Q: What is the target, and how does the starting design sit on it?

A: The target is an HTH arsR-type domain-containing protein from Burkholderiales, possibly just one domain of it: MDDMHEVFESVARYFGVLGEPTRLRILHALCQEEKCVNEIIQATGLAQANASRHLGLMYQAGMLSRRREGTQIFYKVADPMYVELCRTVSIQLISRTESASTARESLSHFAAEMQPRVGGEPSIKSQPPANRKEEASV

The starting design is an 83-residue minibinder: SDYFEGLSPEEFKKVMADIADEELKLMLDSDVNPNIDGFTKEDFEEVFNEFKRMGSETKDLDVIEASVDRVVERIAARKAAQQ

All structures and binding effects here are computed, not measured. The binder's first helix lies against target S52, G56, L57 and Q60 and reaches R66 on a strand. The following loop runs past target V37, I41 and T71. The second helix covers target A49 and R53, while the third forms salt bridges with R23 and R53. Each mutant is compared with the best design so far.

Q: What does E23S do in the binder's first helix?

A: It is predicted to be tolerated, with no real change. The glutamate hydrogen-bonds to target S52, rests on G56 and forms a salt bridge with R66. Serine keeps only the S52 interaction, so that salt bridge seems dispensable here. The starting design stays.

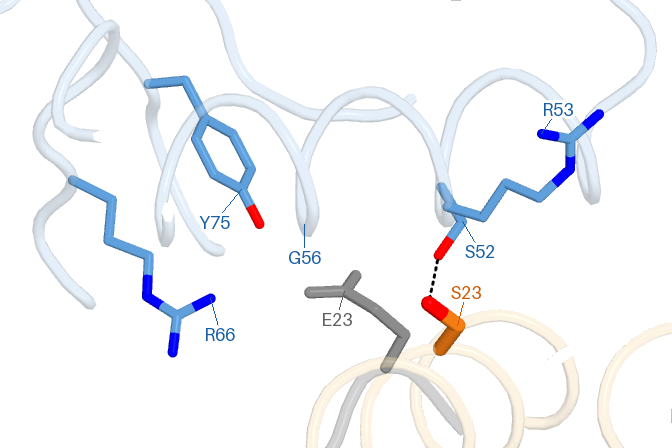
E23S near target S52, G56 and R66, with the old side chain gray, the new one orange and target residues blue. Dashes in these pictures mark polar contacts in a single prediction; only those that persist from model to model count as bonds in the text.

Q: What about D2S/F51T?

A: This mutant is predicted to be damaging and is dropped. Binder D2 only grazes target G16, whereas F51, in the second helix, lies against target R53 and L57. Losing that ring could matter, but the mutant has no reliable modelled placement, and neither replacement is isolated.

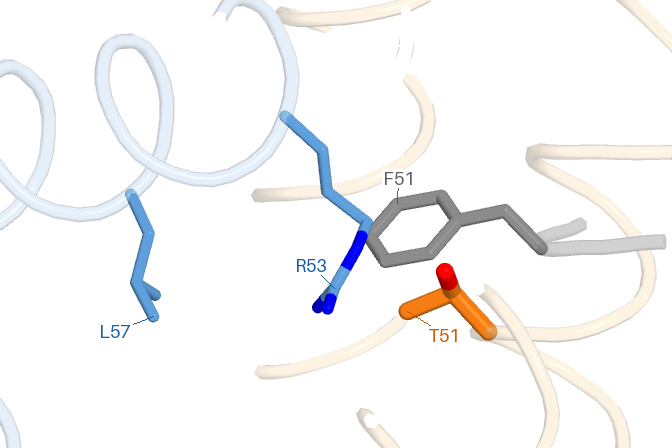
F51T with target R53 and L57.

Q: And E23L/F44N?

A: The pair is predicted to be damaging and is not kept. Leucine cannot make binder E23's polar bonds, and asparagine removes the second-helix ring that covers target Q48 and A49. Either loss could contribute, though how this mutant would sit is uncertain.

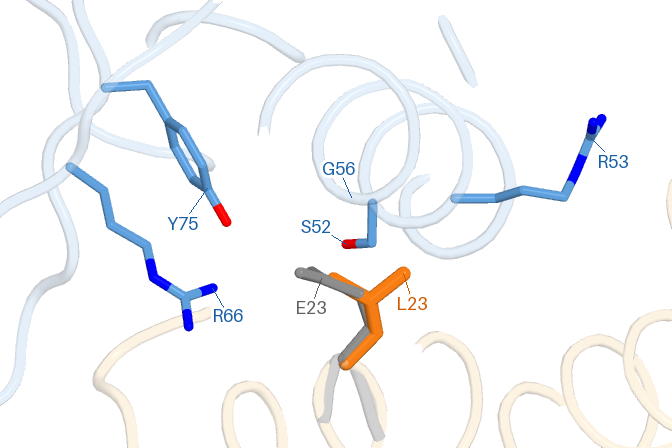
E23L with target S52, G56 and R66.

Q: How does N33Y fare in the loop after the first helix?

A: It is predicted to be neutral. The asparagine's backbone hydrogen-bonds to target N38, while tyrosine instead lies against V37, I41 and S52 and bonds to S52. The extra coverage brings no evident benefit, so the starting design remains.

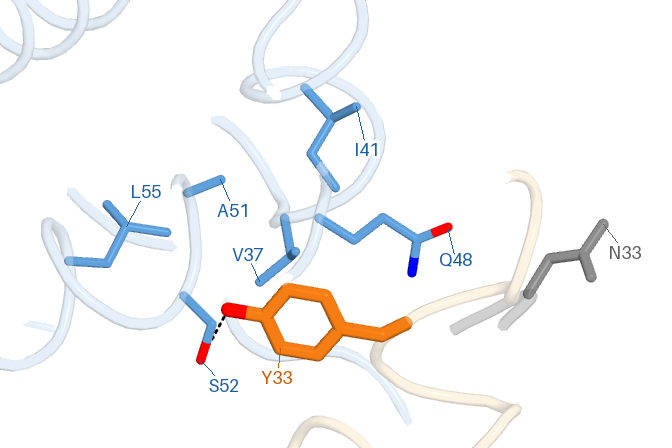
N33Y, with the old binder laid onto the new pose, near target V37, I41 and S52.

Q: What happens with F51W/E65D?

A: This is predicted to be highly advantageous and becomes the best design so far. Tryptophan stays against target R53, though it loses phenylalanine's contact with L57 in this model. In the binder's third helix, the shorter aspartate keeps the salt bridge to target R23 and adds one to R53, while remaining near the like-charged E20. Pairing with both arginines is a plausible benefit, but this mutant cannot divide the credit.

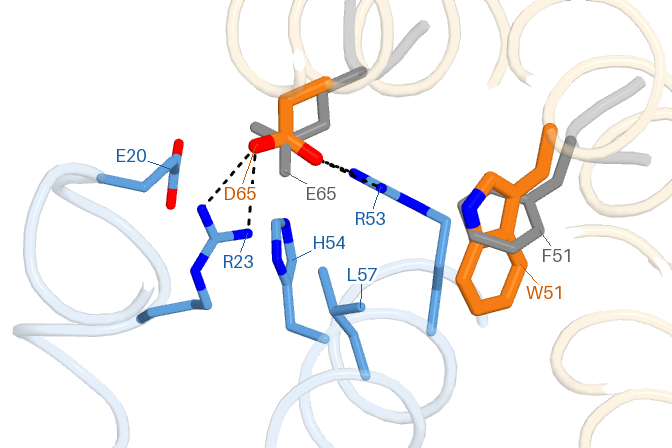
F51W and E65D with target E20, R23, R53 and L57.

Q: What does M27D do in the first helix?

A: It is predicted to be advantageous and is carried forward. Methionine merely rests against target Q48 and S52, whereas aspartate hydrogen-bonds to both. An amide and a hydroxyl are natural donors for a carboxylate, which probably explains why it suits this patch.

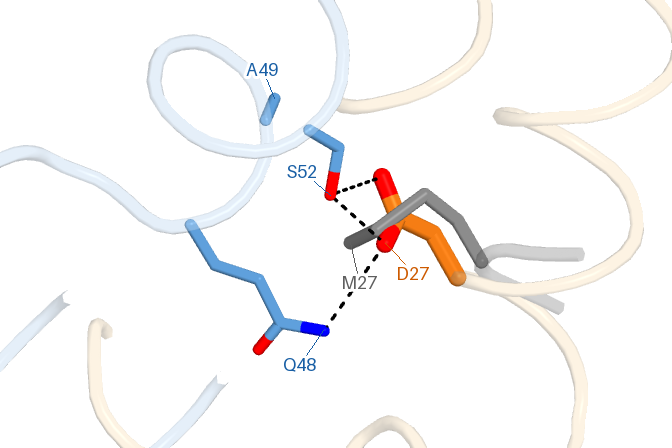
M27D with target Q48, A49 and S52.

Q: What about E23D/D65E?

A: The prediction is that it is severely damaging, so it is discarded. One replacement shortens the binder acid that reaches target R66, and the other lengthens the acid paired with R23 and R53. With charge unchanged, reach may be the problem, but there is no dependable model of the complex to confirm it.

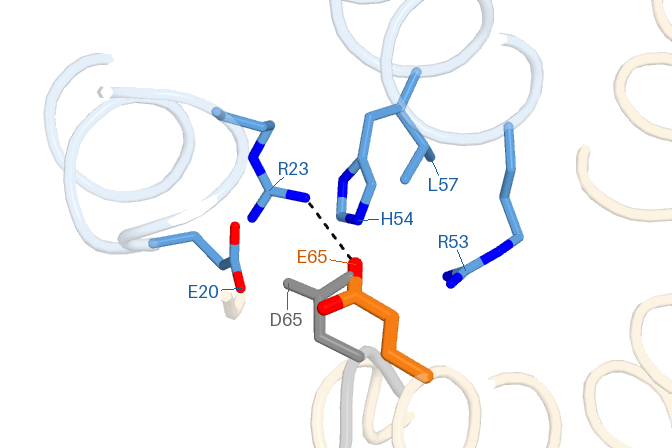
D65E with target E20, R23 and R53.

Q: And D37S/F48Y?

A: This mutant is predicted to be very damaging and is set aside. Binder loop residue D37 touches target A47 and bonds to the backbone of Q48, and serine still bonds to Q48. In the second helix, F48 sits against target A49 and R53, which tyrosine only brushes. The added hydroxyl may fit poorly, though the lost aspartate could also matter.

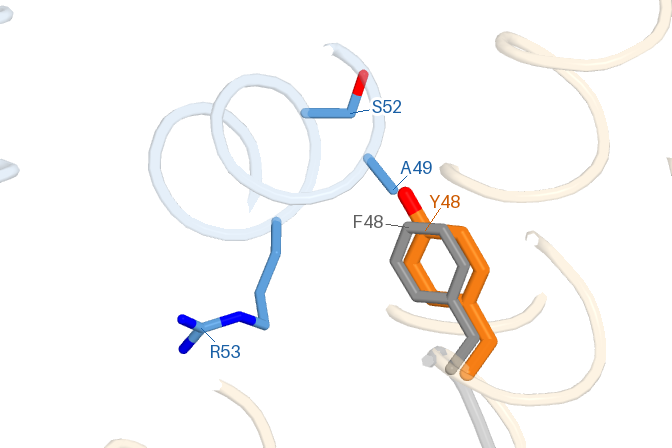
F48Y with target A49, S52 and R53.

Q: How does E5S/E23Q fare?

A: It is predicted to be advantageous, making it the best design so far. Binder position 5 only skims target S10 and R13 with either residue. Glutamine at 23 still lies on target S52 and G56, but trades the R66 salt bridge for hydrogen bonds to R66 and Y75. Elsewhere, binder E22 bonds to target Q60, and binder D27 loses its bond to Q48. An amide can both donate and accept hydrogen bonds, which may suit this spot, although E5S could contribute.

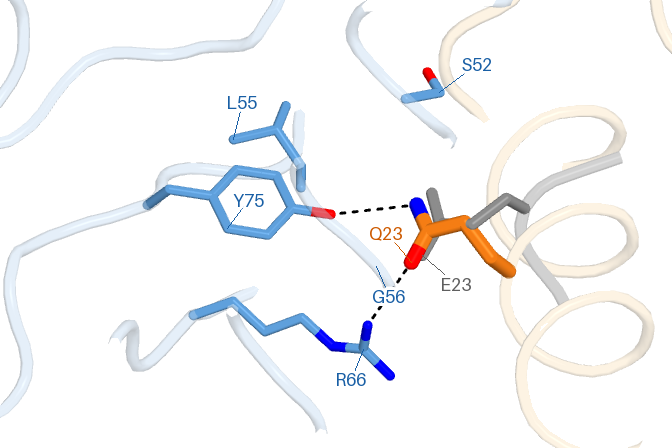
E23Q with target S52, G56, R66 and Y75.

Q: What happens with E22A/Q23E?

A: These first-helix replacements are predicted to be damaging and are not retained. Alanine gives up E22's hydrogen bond to target Q60 and its salt bridge with R66. Glutamate at 23 pairs with R66 but lacks glutamine's bond to Y75. The thinner polar network may explain the decline.

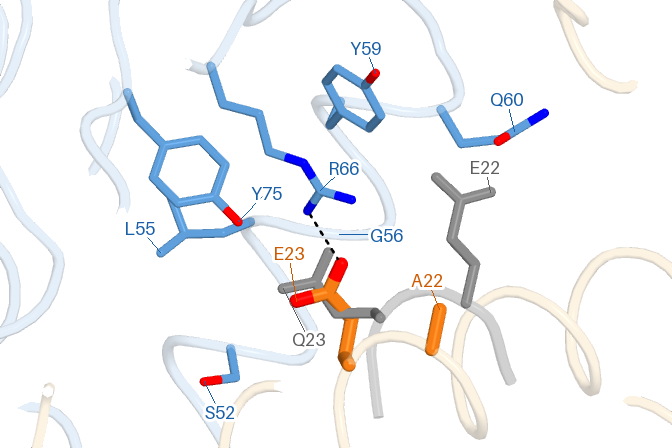
E22A and Q23E with target Q60, R66 and Y75.

Q: What does W51F/D65E do?

A: Restoring these starting residues is predicted to be strongly damaging, so W51 and D65 stay. Both rings touch target R53 and L57 in this comparison. Glutamate at 65, however, keeps the salt bridge to target R23 and loses the one to R53, making it the likelier cause.

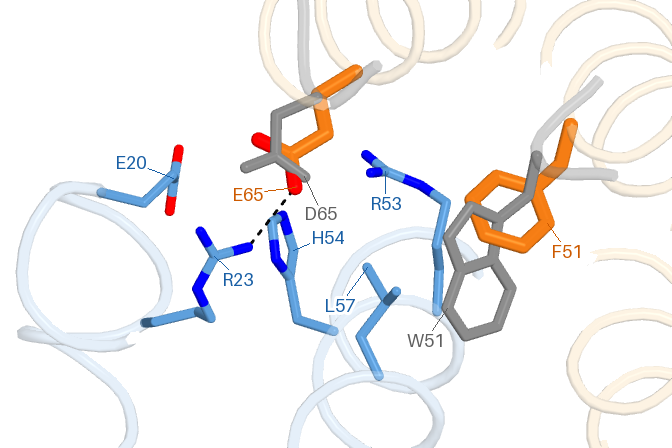
W51F and D65E with target E20, R23, R53 and L57.

Q: What about F4N/G6D, near the binder's N-terminus?

A: The pair is predicted to be tolerated, without a gain, and is not adopted. Asparagine loses the ring's contacts with target R13, Y14 and V17, but keeps a backbone bond to S10 and bonds to A61's backbone. Glycine has little contact, while aspartate approaches the like-charged target E6 and E9. The contacts do not explain why this costs so little.

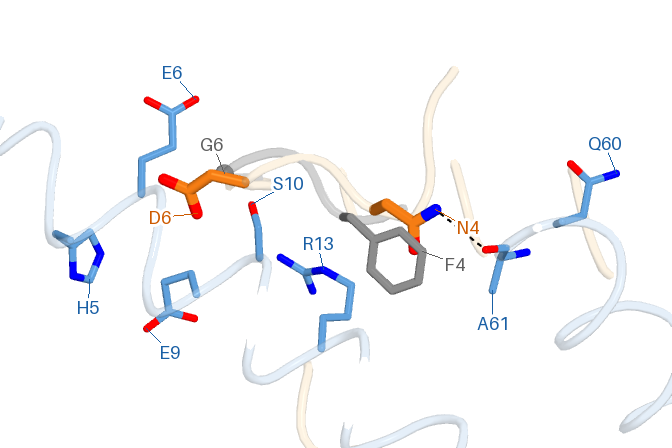
F4N and G6D with target E6, E9, S10, R13 and A61.

Q: And Y3R/D31E, both in loops?

A: A neutral effect is predicted, and neither is kept. Binder Y3 lies on target R13, V17 and L57, whereas arginine hydrogen-bonds to Q60. Binder D31 touches target V37 and I73, whereas glutamate moves to T71 and Q72, bonding backbone to backbone with T71. These loops seem able to exchange one set of contacts for another.

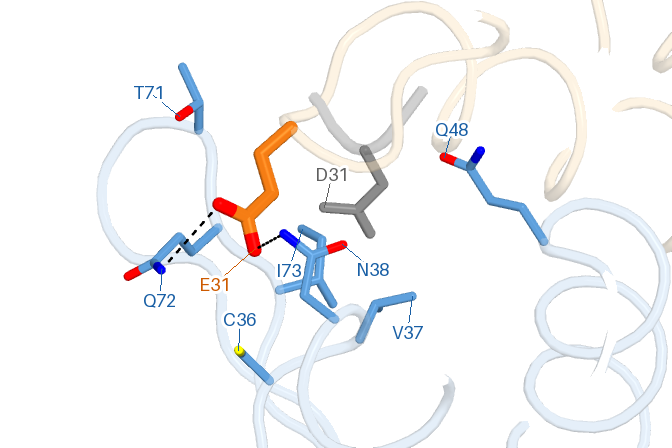
D31E with target V37, T71, Q72 and I73.

Q: How does S30T/W51F fare?

A: It is predicted to be tolerated, leaving the best design so far unchanged. In the binder loop, threonine adds target I73 to serine's contact with T71. Phenylalanine keeps target R53 but loses L57. Unless threonine masks a loss, tryptophan is optional, which points to D65 as the main source of the earlier F51W/E65D gain.

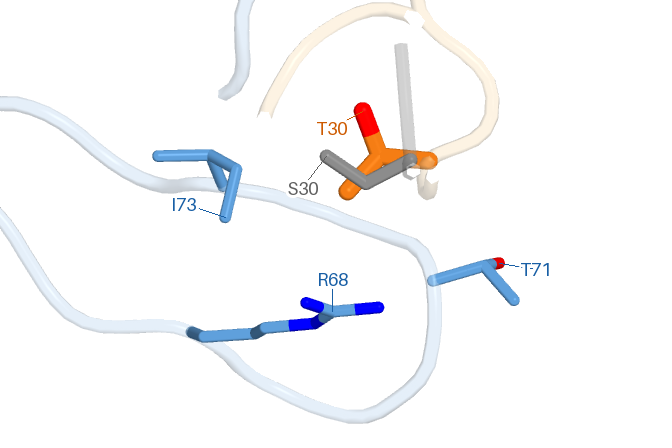
S30T with target R68, T71 and I73.

Q: What happens with L26V/S30T?

A: This mutant is predicted to be neutral and is not carried forward. At first-helix position 26, the shorter valine keeps target I73 but loses R66. Threonine extends from target T71 to R68 and I73. The changes may offset each other, or both may matter little.

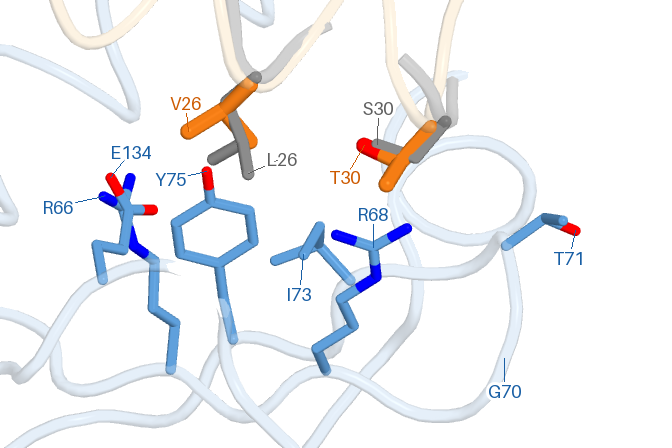
L26V and S30T with target R66, R68, T71 and I73.

Q: What does L7I/L61M do?

A: The two are predicted to be tolerated, with no improvement, and the leucines stay. Binder loop residue L7 hardly reaches target R13, and isoleucine finds no steady partner. In the third helix, L61 rests on target V17 and L57, while methionine only grazes R23 and L57. Snug packing there appears optional.

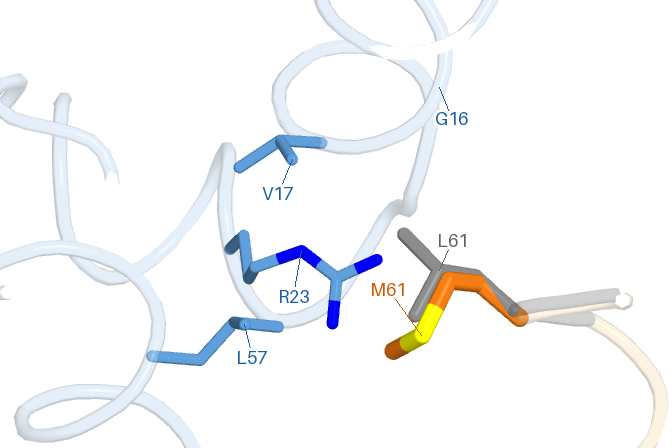
L61M with target V17, R23 and L57.

Q: What about D69A in the third helix?

A: It is predicted to be severely damaging, so D69 remains. The aspartate hydrogen-bonds to target N50 and forms a salt bridge with R53. Alanine can do neither and scarcely reaches R53. As the only replacement, it suggests that these polar bonds anchor the helix.

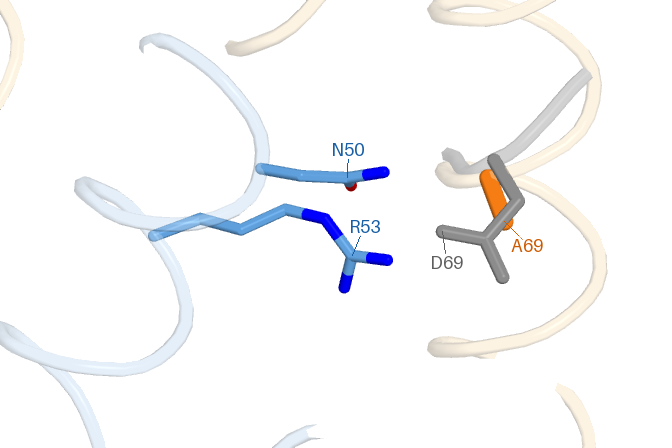
D69A with target N50 and R53.

Q: And S5Y?

A: This replacement is predicted to be neutral and is not taken up. Serine in this binder loop skims target S10 and R13, and tyrosine only skims S10. The ring apparently finds little to pack against.

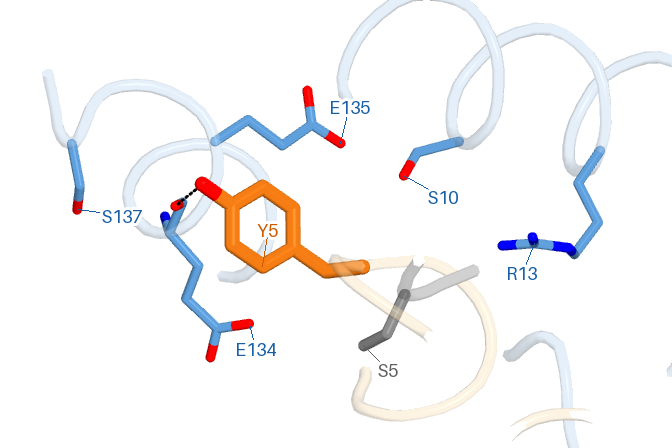
S5Y with target S10 and R13.

Q: Which design is best overall?

A: The one carrying E5S/E23Q/M27D/F51W/E65D, which has a confidently modelled interface and is predicted to be highly advantageous relative to the start: SDYFSGLSPEEFKKVMADIADEQLKLDLDSDVNPNIDGFTKEDFEEVFNEWKRMGSETKDLDVIDASVDRVVERIAARKAAQQ

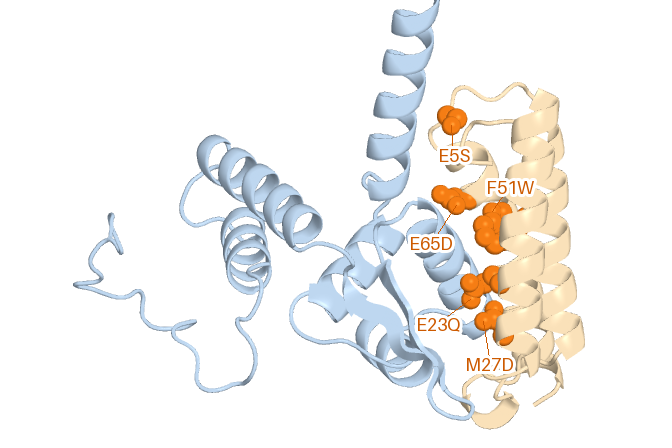
The final complex, with the target pale blue, the binder pale orange and side chains that differ from the start as orange spheres.

Q: What does this target want from a binder?

A: The predictions chiefly favor short acids around target R53: binder D65, which also pairs with R23, and D69, which also bonds to N50. On the first helix, they favor aspartate at 27 beside target S52 and, less certainly, E22 and Q23 facing target Q60, R66 and Y75. Rings at binder 44, 48 and 51 cover the target helix from Q48 to L57, with phenylalanine or tryptophan apparently serving at 51.

The predictions argue against alanine at binder 69 and, from paired replacements only, against glutamate at 65, tyrosine at 48, and small polar residues at 44 or 51. The binder's N-terminal loop and positions 30, 31 and 33 accept the changes tried, but extra contacts there bring no predicted gain.